User: The target is a YabP/YqfC family sporulation protein from Oscillospiraceae.

Target sequence: MKRKIKQKIKETLAFPAEVIMDSPKIVLEANYNVWIENYIGIIEYSDKEVKVNTADFIVKITGESLLMDFVTNEDLSISGKITSVVYE

Starting nanobody, numbered sequentially along the chain: QVQLQESGGGLVQAGGSLRLSCVASGRTFGLDQYVWFRQAPGKERKFVAAIVNGSPVYAESVKGRFTISRDNAKNTVHLQMNSLKPEDTAVYYCHSHDKSLGEEYWGKGTQVTVSS

The two are predicted to dock like this:
């Protein structure tokens, strides 16, 4: 809902899309969980690597035993043994 | 033990549709995640779609064309594939994970071939 309303405002006001798009919020919980708010989509998902597209960059999560343990249209959580989180 | 069996693959013309099914049998209680992967010849296995506690999520390459759903009464997960393209040609695998036991299960795969 929040994302839809902001998109409609951007289209009505003729602002450049990148100015109004929601930036992701990324929360690391030690090395066992990554929460991502306002993701666009999943580029890659495996037990060793997850790539998540966002408005600002790709979030690349590397580790072992990675899995999505929570997902909605706007937010997701990756759990496992996380070794790196890189913005690309 | 859990066993996963895919079905519904075949040959279809570009623009066509197929519906894949994955039937889970055995000790299926507690399986809360089902994932479809696909593997084209000579390439790595790639994520297609998942249903996690009833919530679907899709790879960007299939979003809007594919729909994943789960029929809990039949322990079956479906992948409705519309507007198929030749690049969707692959063996499609059903996968599930039991988080509490740390066990993962794979089906044997079903071939999807999309001709132009």
């Amino acid at each position: 809902m929040k994302r839809k309303i902001k998109q409609k405002i951007k289209e009505t006001l003729a602002f450049p899309a990148e100015v109004i798009m929601d930036s992701p919020k990324i929360v690391l919980e030690a090395n066992y969980n990554v929460w991502i708010e306002n993701y666009i989509g999943i580029i890659e998902y495996s037990d060793k690597e997850v790539k998540v597209n966002t408005a600002d960059f790709i979030v690349k999560i590397t580790g072992e035993s990675l899995l999505m343990d929570f997902v909605t249209n706007e937010d997701l959580s990756i759990s496992g043994k996380i070794t790196s989180v890189v913005y690309e | 033990q859990v066993q996963l069996q895919e079905s519904g693959g075949g040959l279809v013309q570009a623009g066509g549709s197929l519906r894949l099914s994955c039937v889970a049998s055995g000790r299926t209680f507690g399986l809360d995640q089902y994932v479809w992967f696909r593997q084209a010849p000579g390439k790595e296995r790639k994520f297609v779609a998942a249903i996690v506690n009833g919530s679907p999520v899709y790879a960007e390459s299939v979003k809007g064309r594919f729909t994943i759903s789960r029929d809990n009464a039949k322990n079956t997960v479906h992948l409705q594939m519309n507007s198929l393209k030749p690049e969707d040609t692959a063996v499609y695998y059903c996968h599930s994970h039991d988080k509490s036991l740390g066990e993962e299960y794979w089906g044997k795969g079903t071939q999807v071939t999309v001709s132009s």

Reply: All the structures and binding outcomes here come from computation, and none is measured.

User: What happens with V57F plus H97R? The binder's Val57, in CDR2, rests against target Met68 and Val71, and its His97, in CDR3, against target Leu67.

Reply: The mutant takes a large predicted loss, with no reliable binding pose. Both side chains grow and may crowd these hydrophobic contacts, though either swap could be responsible. The starting design remains the baseline.

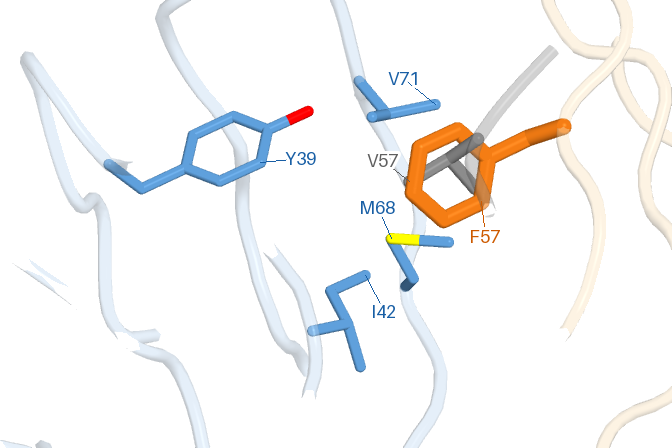
V57F beside target Tyr39, Ile42, Met68 and Val71, with the old side chain gray, the new one orange and target residues blue. These views use one predicted model apiece and draw its polar contacts as dashes; the discussion ignores those that don't recur across predictions.

User: What about V57D with A59F? Besides Val57, this replaces CDR2's Ala59, which just grazes target Ile42.

Reply: Again the predicted loss is large and the pose uncertain. Aspartate brings charge to a nonpolar patch, and phenylalanine may need more room than alanine leaves, but their effects can't be separated.

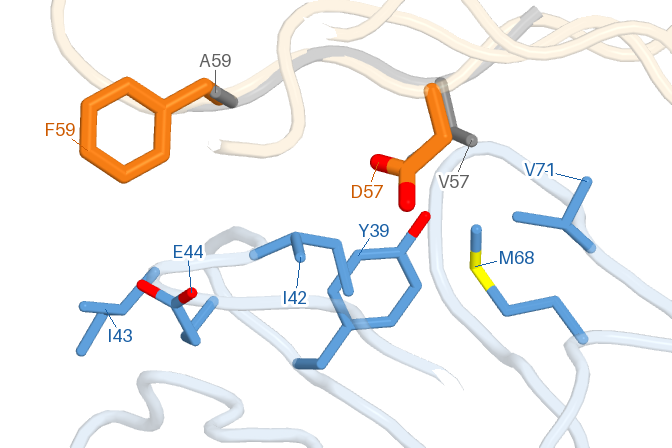
V57D and A59F laid onto the baseline pose, with target Tyr39, Ile42, Ile43, Glu44, Met68 and Val71.

User: And V57A with K99R? Val57 sits on that same patch, while Lys99 in CDR3 forms a salt bridge with target Asp69.

Reply: This pair gives a predicted gain and becomes the baseline. Ala57 still reaches target Met68 and Val71, and Arg99 trades the salt bridge for packing on target Leu67. The binder's Phe47 loses contact with Met68. A smaller residue at 57 may let the surfaces settle together, but neither swap can claim the credit alone.

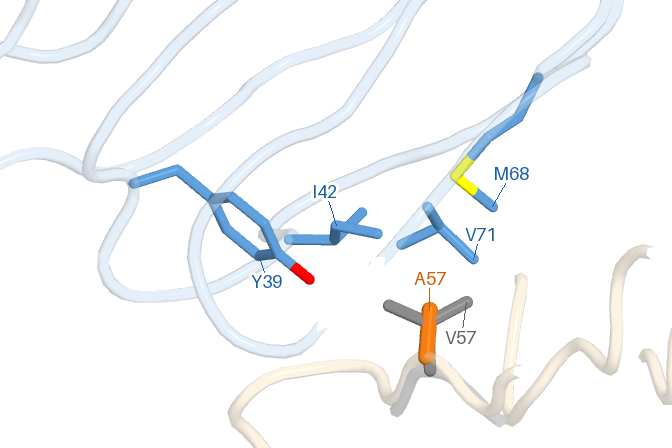
V57A with target Tyr39, Ile42, Met68 and Val71.

User: How does P56L fare? Pro56, in CDR2, only brushes target Val71.

Reply: It brings a large predicted loss. Leucine makes the same faint contact, but the binder's Glu60 loses its backbone hydrogen bond to target Ile42, and its Glu104 ends up near the like-charged target Asp47. Proline restricts the backbone, so it may hold CDR2 in a shape that positions other contacts.

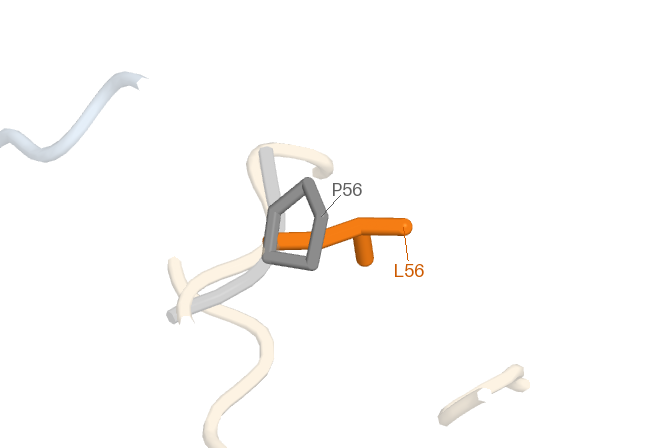
P56L, with no target residue close enough to draw.

User: What of A50W with H97E? Ala50 in CDR2 lightly touches target Met68, and His97 lies against target Leu67.

Reply: A large loss is predicted, and no dependable pose emerges. Tryptophan may not fit the space over Met68, and glutamate is a poor partner for leucine. Either could be enough.

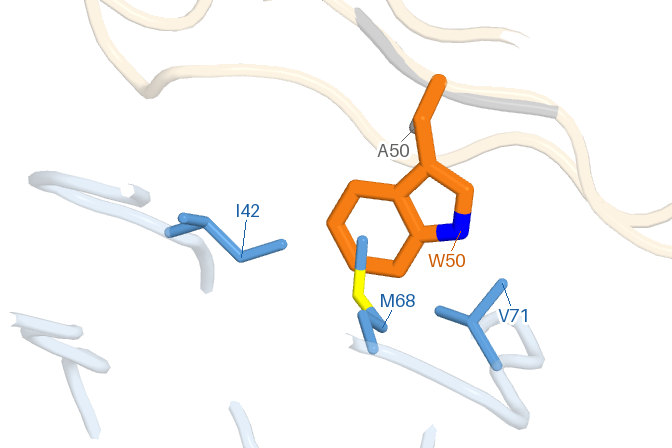
A50W laid onto the baseline pose, with target Ile42, Met68 and Val71.

User: What does D32N do? Asp32, in CDR1, has no lasting contact with the target.

Reply: The prediction is essentially unchanged, so the baseline stays. Asparagine makes no stable contact either, which suggests this charge matters little.

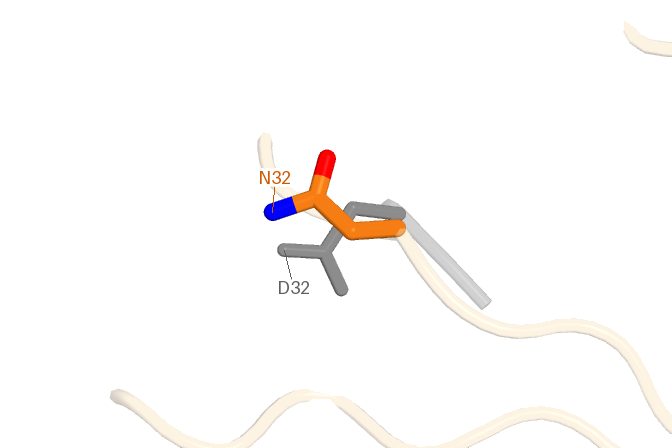
D32N, with no target residue within drawing range.

User: How about P56A with E104R? Pro56 skims target Val71, and Glu104 in CDR3 has no steady partner.

Reply: Together they produce a predicted loss. Ala56 grazes target Tyr39, Val71 and Thr72, while Arg104 grazes target Asp47 and Leu66 without forming a salt bridge. Losing proline's rigidity would fit the P56L result, although the second swap clouds that reading.

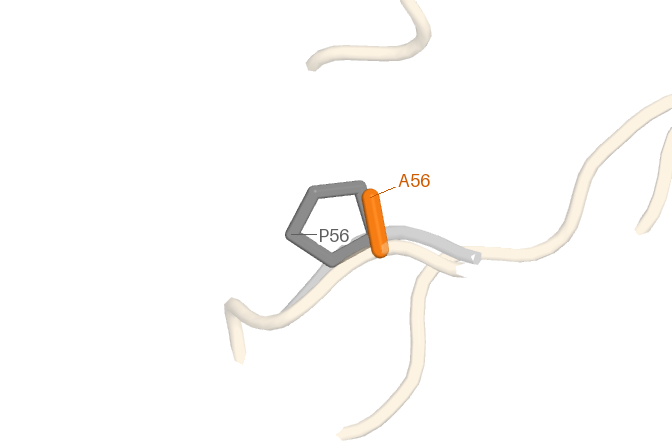
P56A, with no target residue near enough to show.

User: And Y58S? Tyr58, in CDR2, makes only marginal contact with target Ile42.

Reply: Here the predicted gain is large, and the mutant becomes the baseline, keeping V57A and K99R. Serine touches Ile42 just as faintly, and the binder's Ala57 stops packing on target Met68. The contacts don't explain the gain, but removing a bulky ring may help this stretch of the binder sit comfortably.

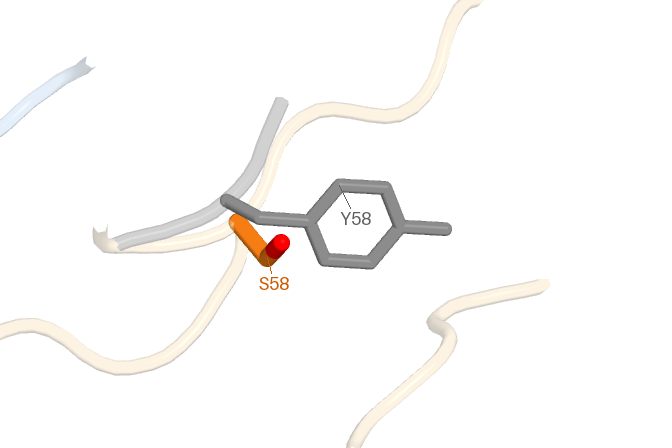
Y58S, with no target residue close enough to draw.

User: What happens with V52T? Val52 in CDR2 lies against target Asp69 and Val71.

Reply: The result is a large predicted loss. Thr52 shifts onto target Phe70 and hydrogen-bonds to the backbone of Val71, while the binder's Ser55 loses its own bond to that backbone and packs on target Thr72. The binder's Gln33 and Val35 also come off target Leu67 and Tyr45, respectively. Threonine is shaped like valine, so its hydroxyl is the likely cause, perhaps competing with Ser55 and pulling the interface out of line.

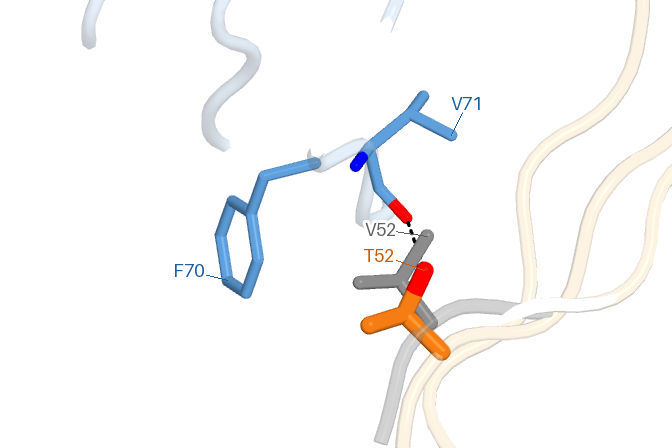
V52T with target Phe70 and Val71, the old binder laid onto the new pose.

User: What about S58I, where the binder's serine brushes target Ile42?

Reply: There is no appreciable predicted change, and Ser58 stays. Isoleucine's contact is equally light, so the position apparently needs neither a hydroxyl nor a tiny side chain.

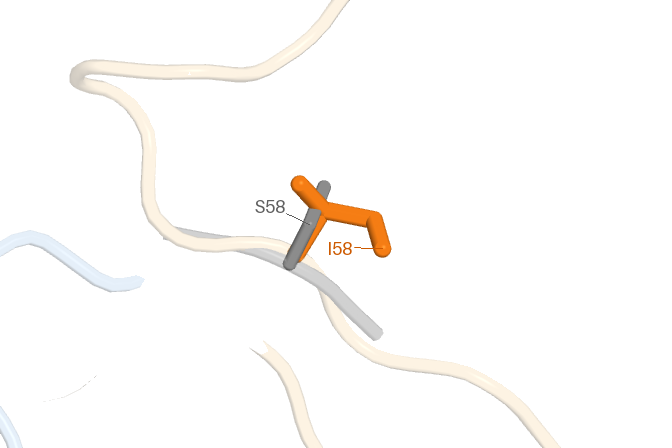
S58I, with no target residue within drawing range.

User: And Q33V? In the baseline, CDR1's Gln33 hydrogen-bonds to target Tyr45 and the Met68 backbone, and packs against Leu67.

Reply: It comes out about level in the predictions, so Gln33 is kept. Valine holds the Leu67 contact and gives up both hydrogen bonds. Those bonds may do little more than repay the cost of taking a polar group out of water.

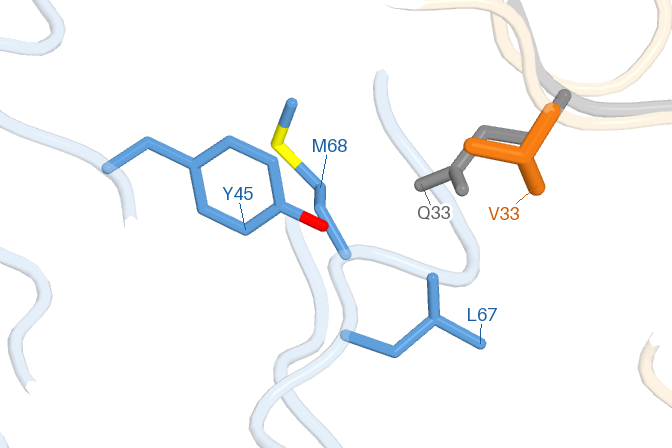
Q33V with target Tyr45, Leu67 and Met68.

User: How does Q33L with V52K do? Gln33 has those same partners, and Val52 sits on target Asp69 and Val71.

Reply: This mutant suffers a large predicted loss. Leu33 keeps only target Leu67, and Lys52 packs on Asp69 without a salt bridge. The binder's Ala50 gains packing on target Met68, but both Lys52 and Ala57 lose Val71. Given the single swaps at 33 and 52, lysine is the likelier cause, though it isn't isolated.

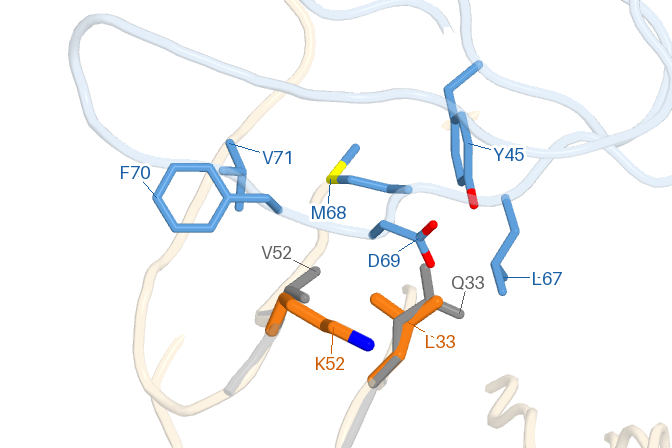
V52K and Q33L with target Tyr45, Leu67, Met68, Asp69, Phe70 and Val71.

User: What does R99H do? The binder's Arg99 leans on target Leu67.

Reply: Predicted binding holds about steady, and the baseline keeps Arg99. Histidine makes no persistent target contact, so arginine's packing seems dispensable.

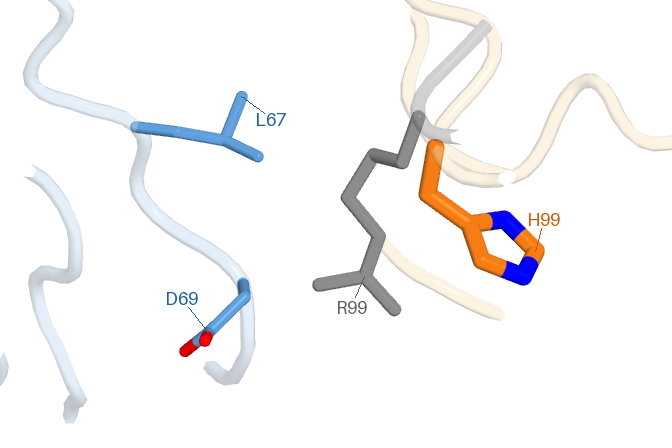
R99H with target Leu67 and Asp69.

User: And Y34M? Tyr34 in CDR1 has no consistent contact with the target.

Reply: Neither a gain nor a loss is predicted, and the swap isn't adopted. Methionine also stays clear of the target, which probably explains the indifference.

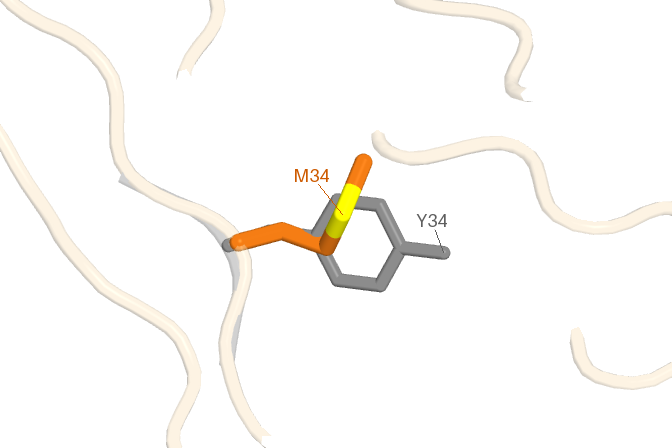
Y34M, with no target residue near enough to show.

User: What about S55V? Ser55 in CDR2 packs on target Val71 and hydrogen-bonds to its backbone.

Reply: That swap leads to a predicted loss. Valine preserves the packing but has no hydroxyl to make the bond. The target's backbone appears to need a polar partner here.

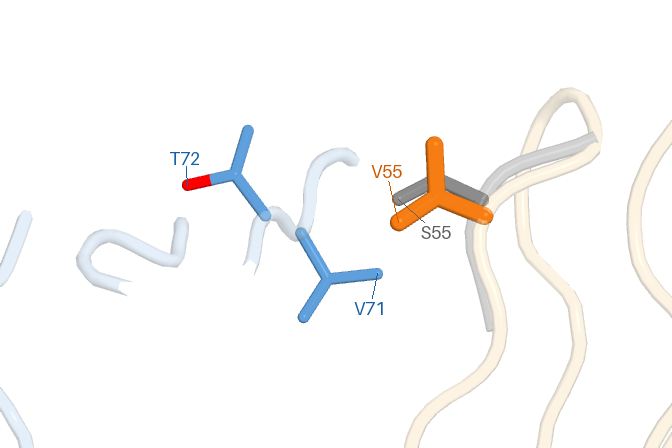
S55V with target Val71 and Thr72.

User: How does S58W fare, replacing the binder serine that grazes target Ile42?

Reply: The predictions show a loss. Tryptophan still only skims Ile42, so the contacts offer no explanation. With tyrosine also trailing serine, and isoleucine matching it, large aromatic rings seem to be what this position dislikes.

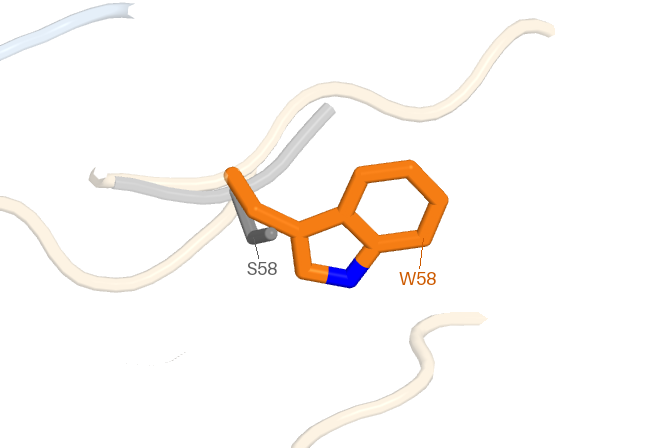
S58W, with no target residue close enough to draw.

User: And S58I with R99V? In the binder, Ser58 brushes target Ile42 and Arg99 rests on target Leu67.

Reply: The pair makes no real predicted difference, leaving the baseline in place. Ile58 and Val99 touch those same residues only lightly, and the binder's Gln33 slips off Leu67. This agrees with the tolerance both positions show in single swaps.

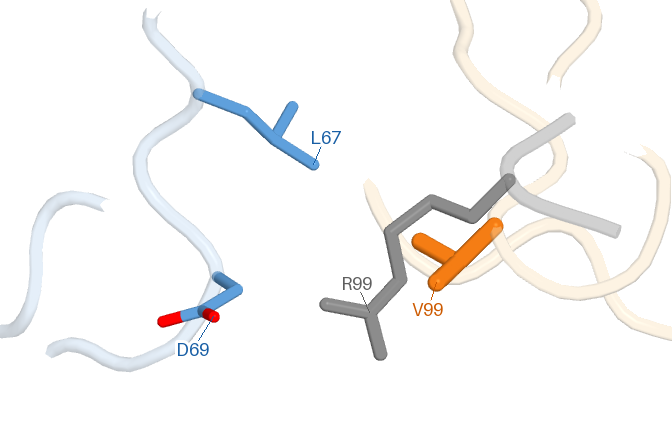
R99V with target Leu67 and Asp69.

User: What happens with Q33M plus A50Y? Gln33 engages target Tyr45, Leu67 and Met68, while Ala50 just reaches Met68.

Reply: The predicted loss is large, and the binder adopts a different pose. Met33 lies on target Met68 and Val71, and Tyr50 packs on target Ile42 and hydrogen-bonds to its backbone. As with the mutant containing A50W, a big ring at 50 may not fit the original arrangement, but both cases include a second swap.

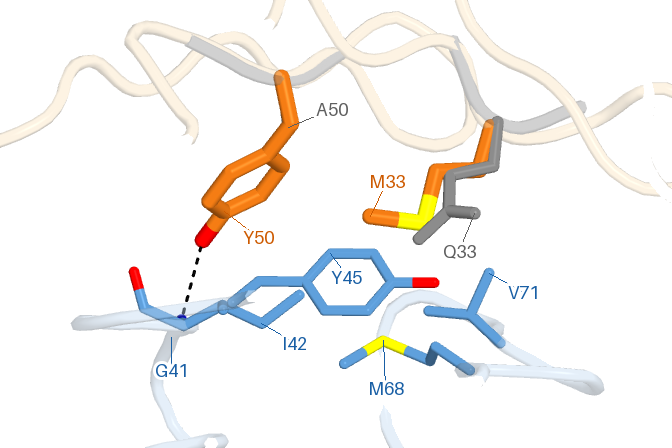
Q33M and A50Y with target Gly41, Ile42, Tyr45, Met68 and Val71, the old binder laid onto the new pose.

User: What about Q33E alone, at the binder glutamine that contacts target Tyr45, Leu67 and Met68?

Reply: It registers a predicted loss. Glutamate keeps the hydrogen bond to Tyr45 but loses Leu67 and the Met68 backbone, while the binder's Val52 picks up packing on Met68. Since valine is tolerated without either hydrogen bond, the likelier problem is a negative charge beside hydrophobic residues.

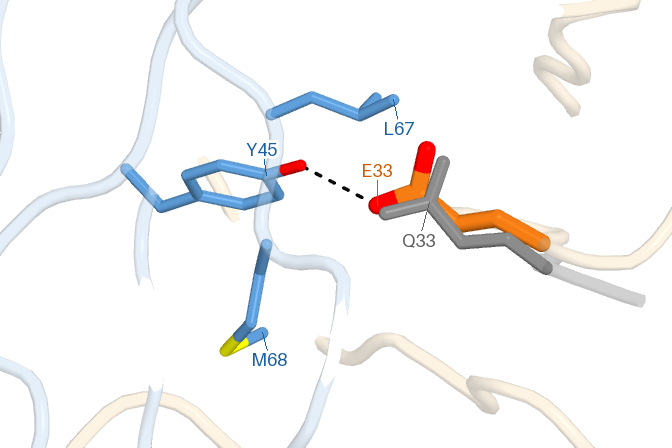
Q33E with target Tyr45, Leu67 and Met68.

User: Which design is best overall?

Reply: The baseline carrying V57A, Y58S and K99R. It shows a large predicted gain over the start, and its interface is modelled with confidence.

Its sequence is: QVQLQESGGGLVQAGGSLRLSCVASGRTFGLDQYVWFRQAPGKERKFVAAIVNGSPASAESVKGRFTISRDNAKNTVHLQMNSLKPEDTAVYYCHSHDRSLGEEYWGKGTQVTVSS

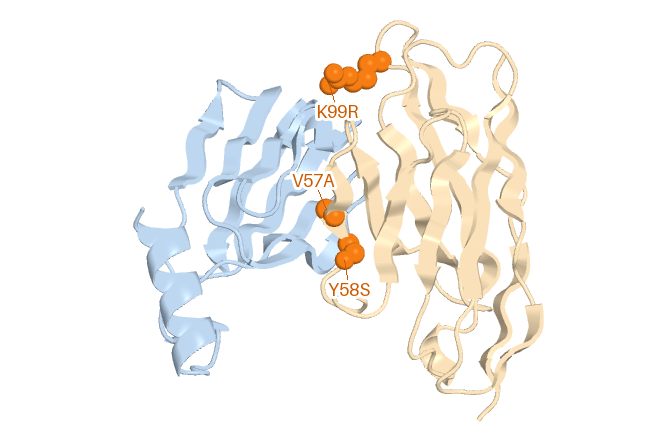
The whole final complex, with the target pale blue, the binder pale orange and the side chains that differ from the start as orange spheres.

User: So what does this target want from a binder?

Reply: The predictions favor compact side chains against its strands, supported by hydrogen bonds to its backbone. Around target Val71, that means nonpolar Val52, a small residue such as Ala57, and the hydroxyl of Ser55, with Pro56 probably shaping the loop.

Target Tyr45 and Leu67 are met by binder position 33, where neutral glutamine or valine serves. The binder's Val35 and Phe47 also cover Tyr45, with Phe47 reaching Ile42, and His97 rests on Leu67. Framework Glu60 hydrogen-bonds to target Asn53 and the Ile42 backbone, and Lys63 to the Ile40 backbone. These five binder residues are never swapped alone, so their value is inferred mainly from the modelled structure.

Binder position 58 does best with serine or isoleucine, while 32, 34 and 99 accept the substitutions tried. The predictions argue against large aromatics at 58, a polar residue at 52, a negative charge at 33, and removing Pro56 or the Ser55 hydroxyl. Less certainly, because the evidence comes from paired swaps, they also disfavor bulk at 50, 57 and 59, and charge at 57 or 97.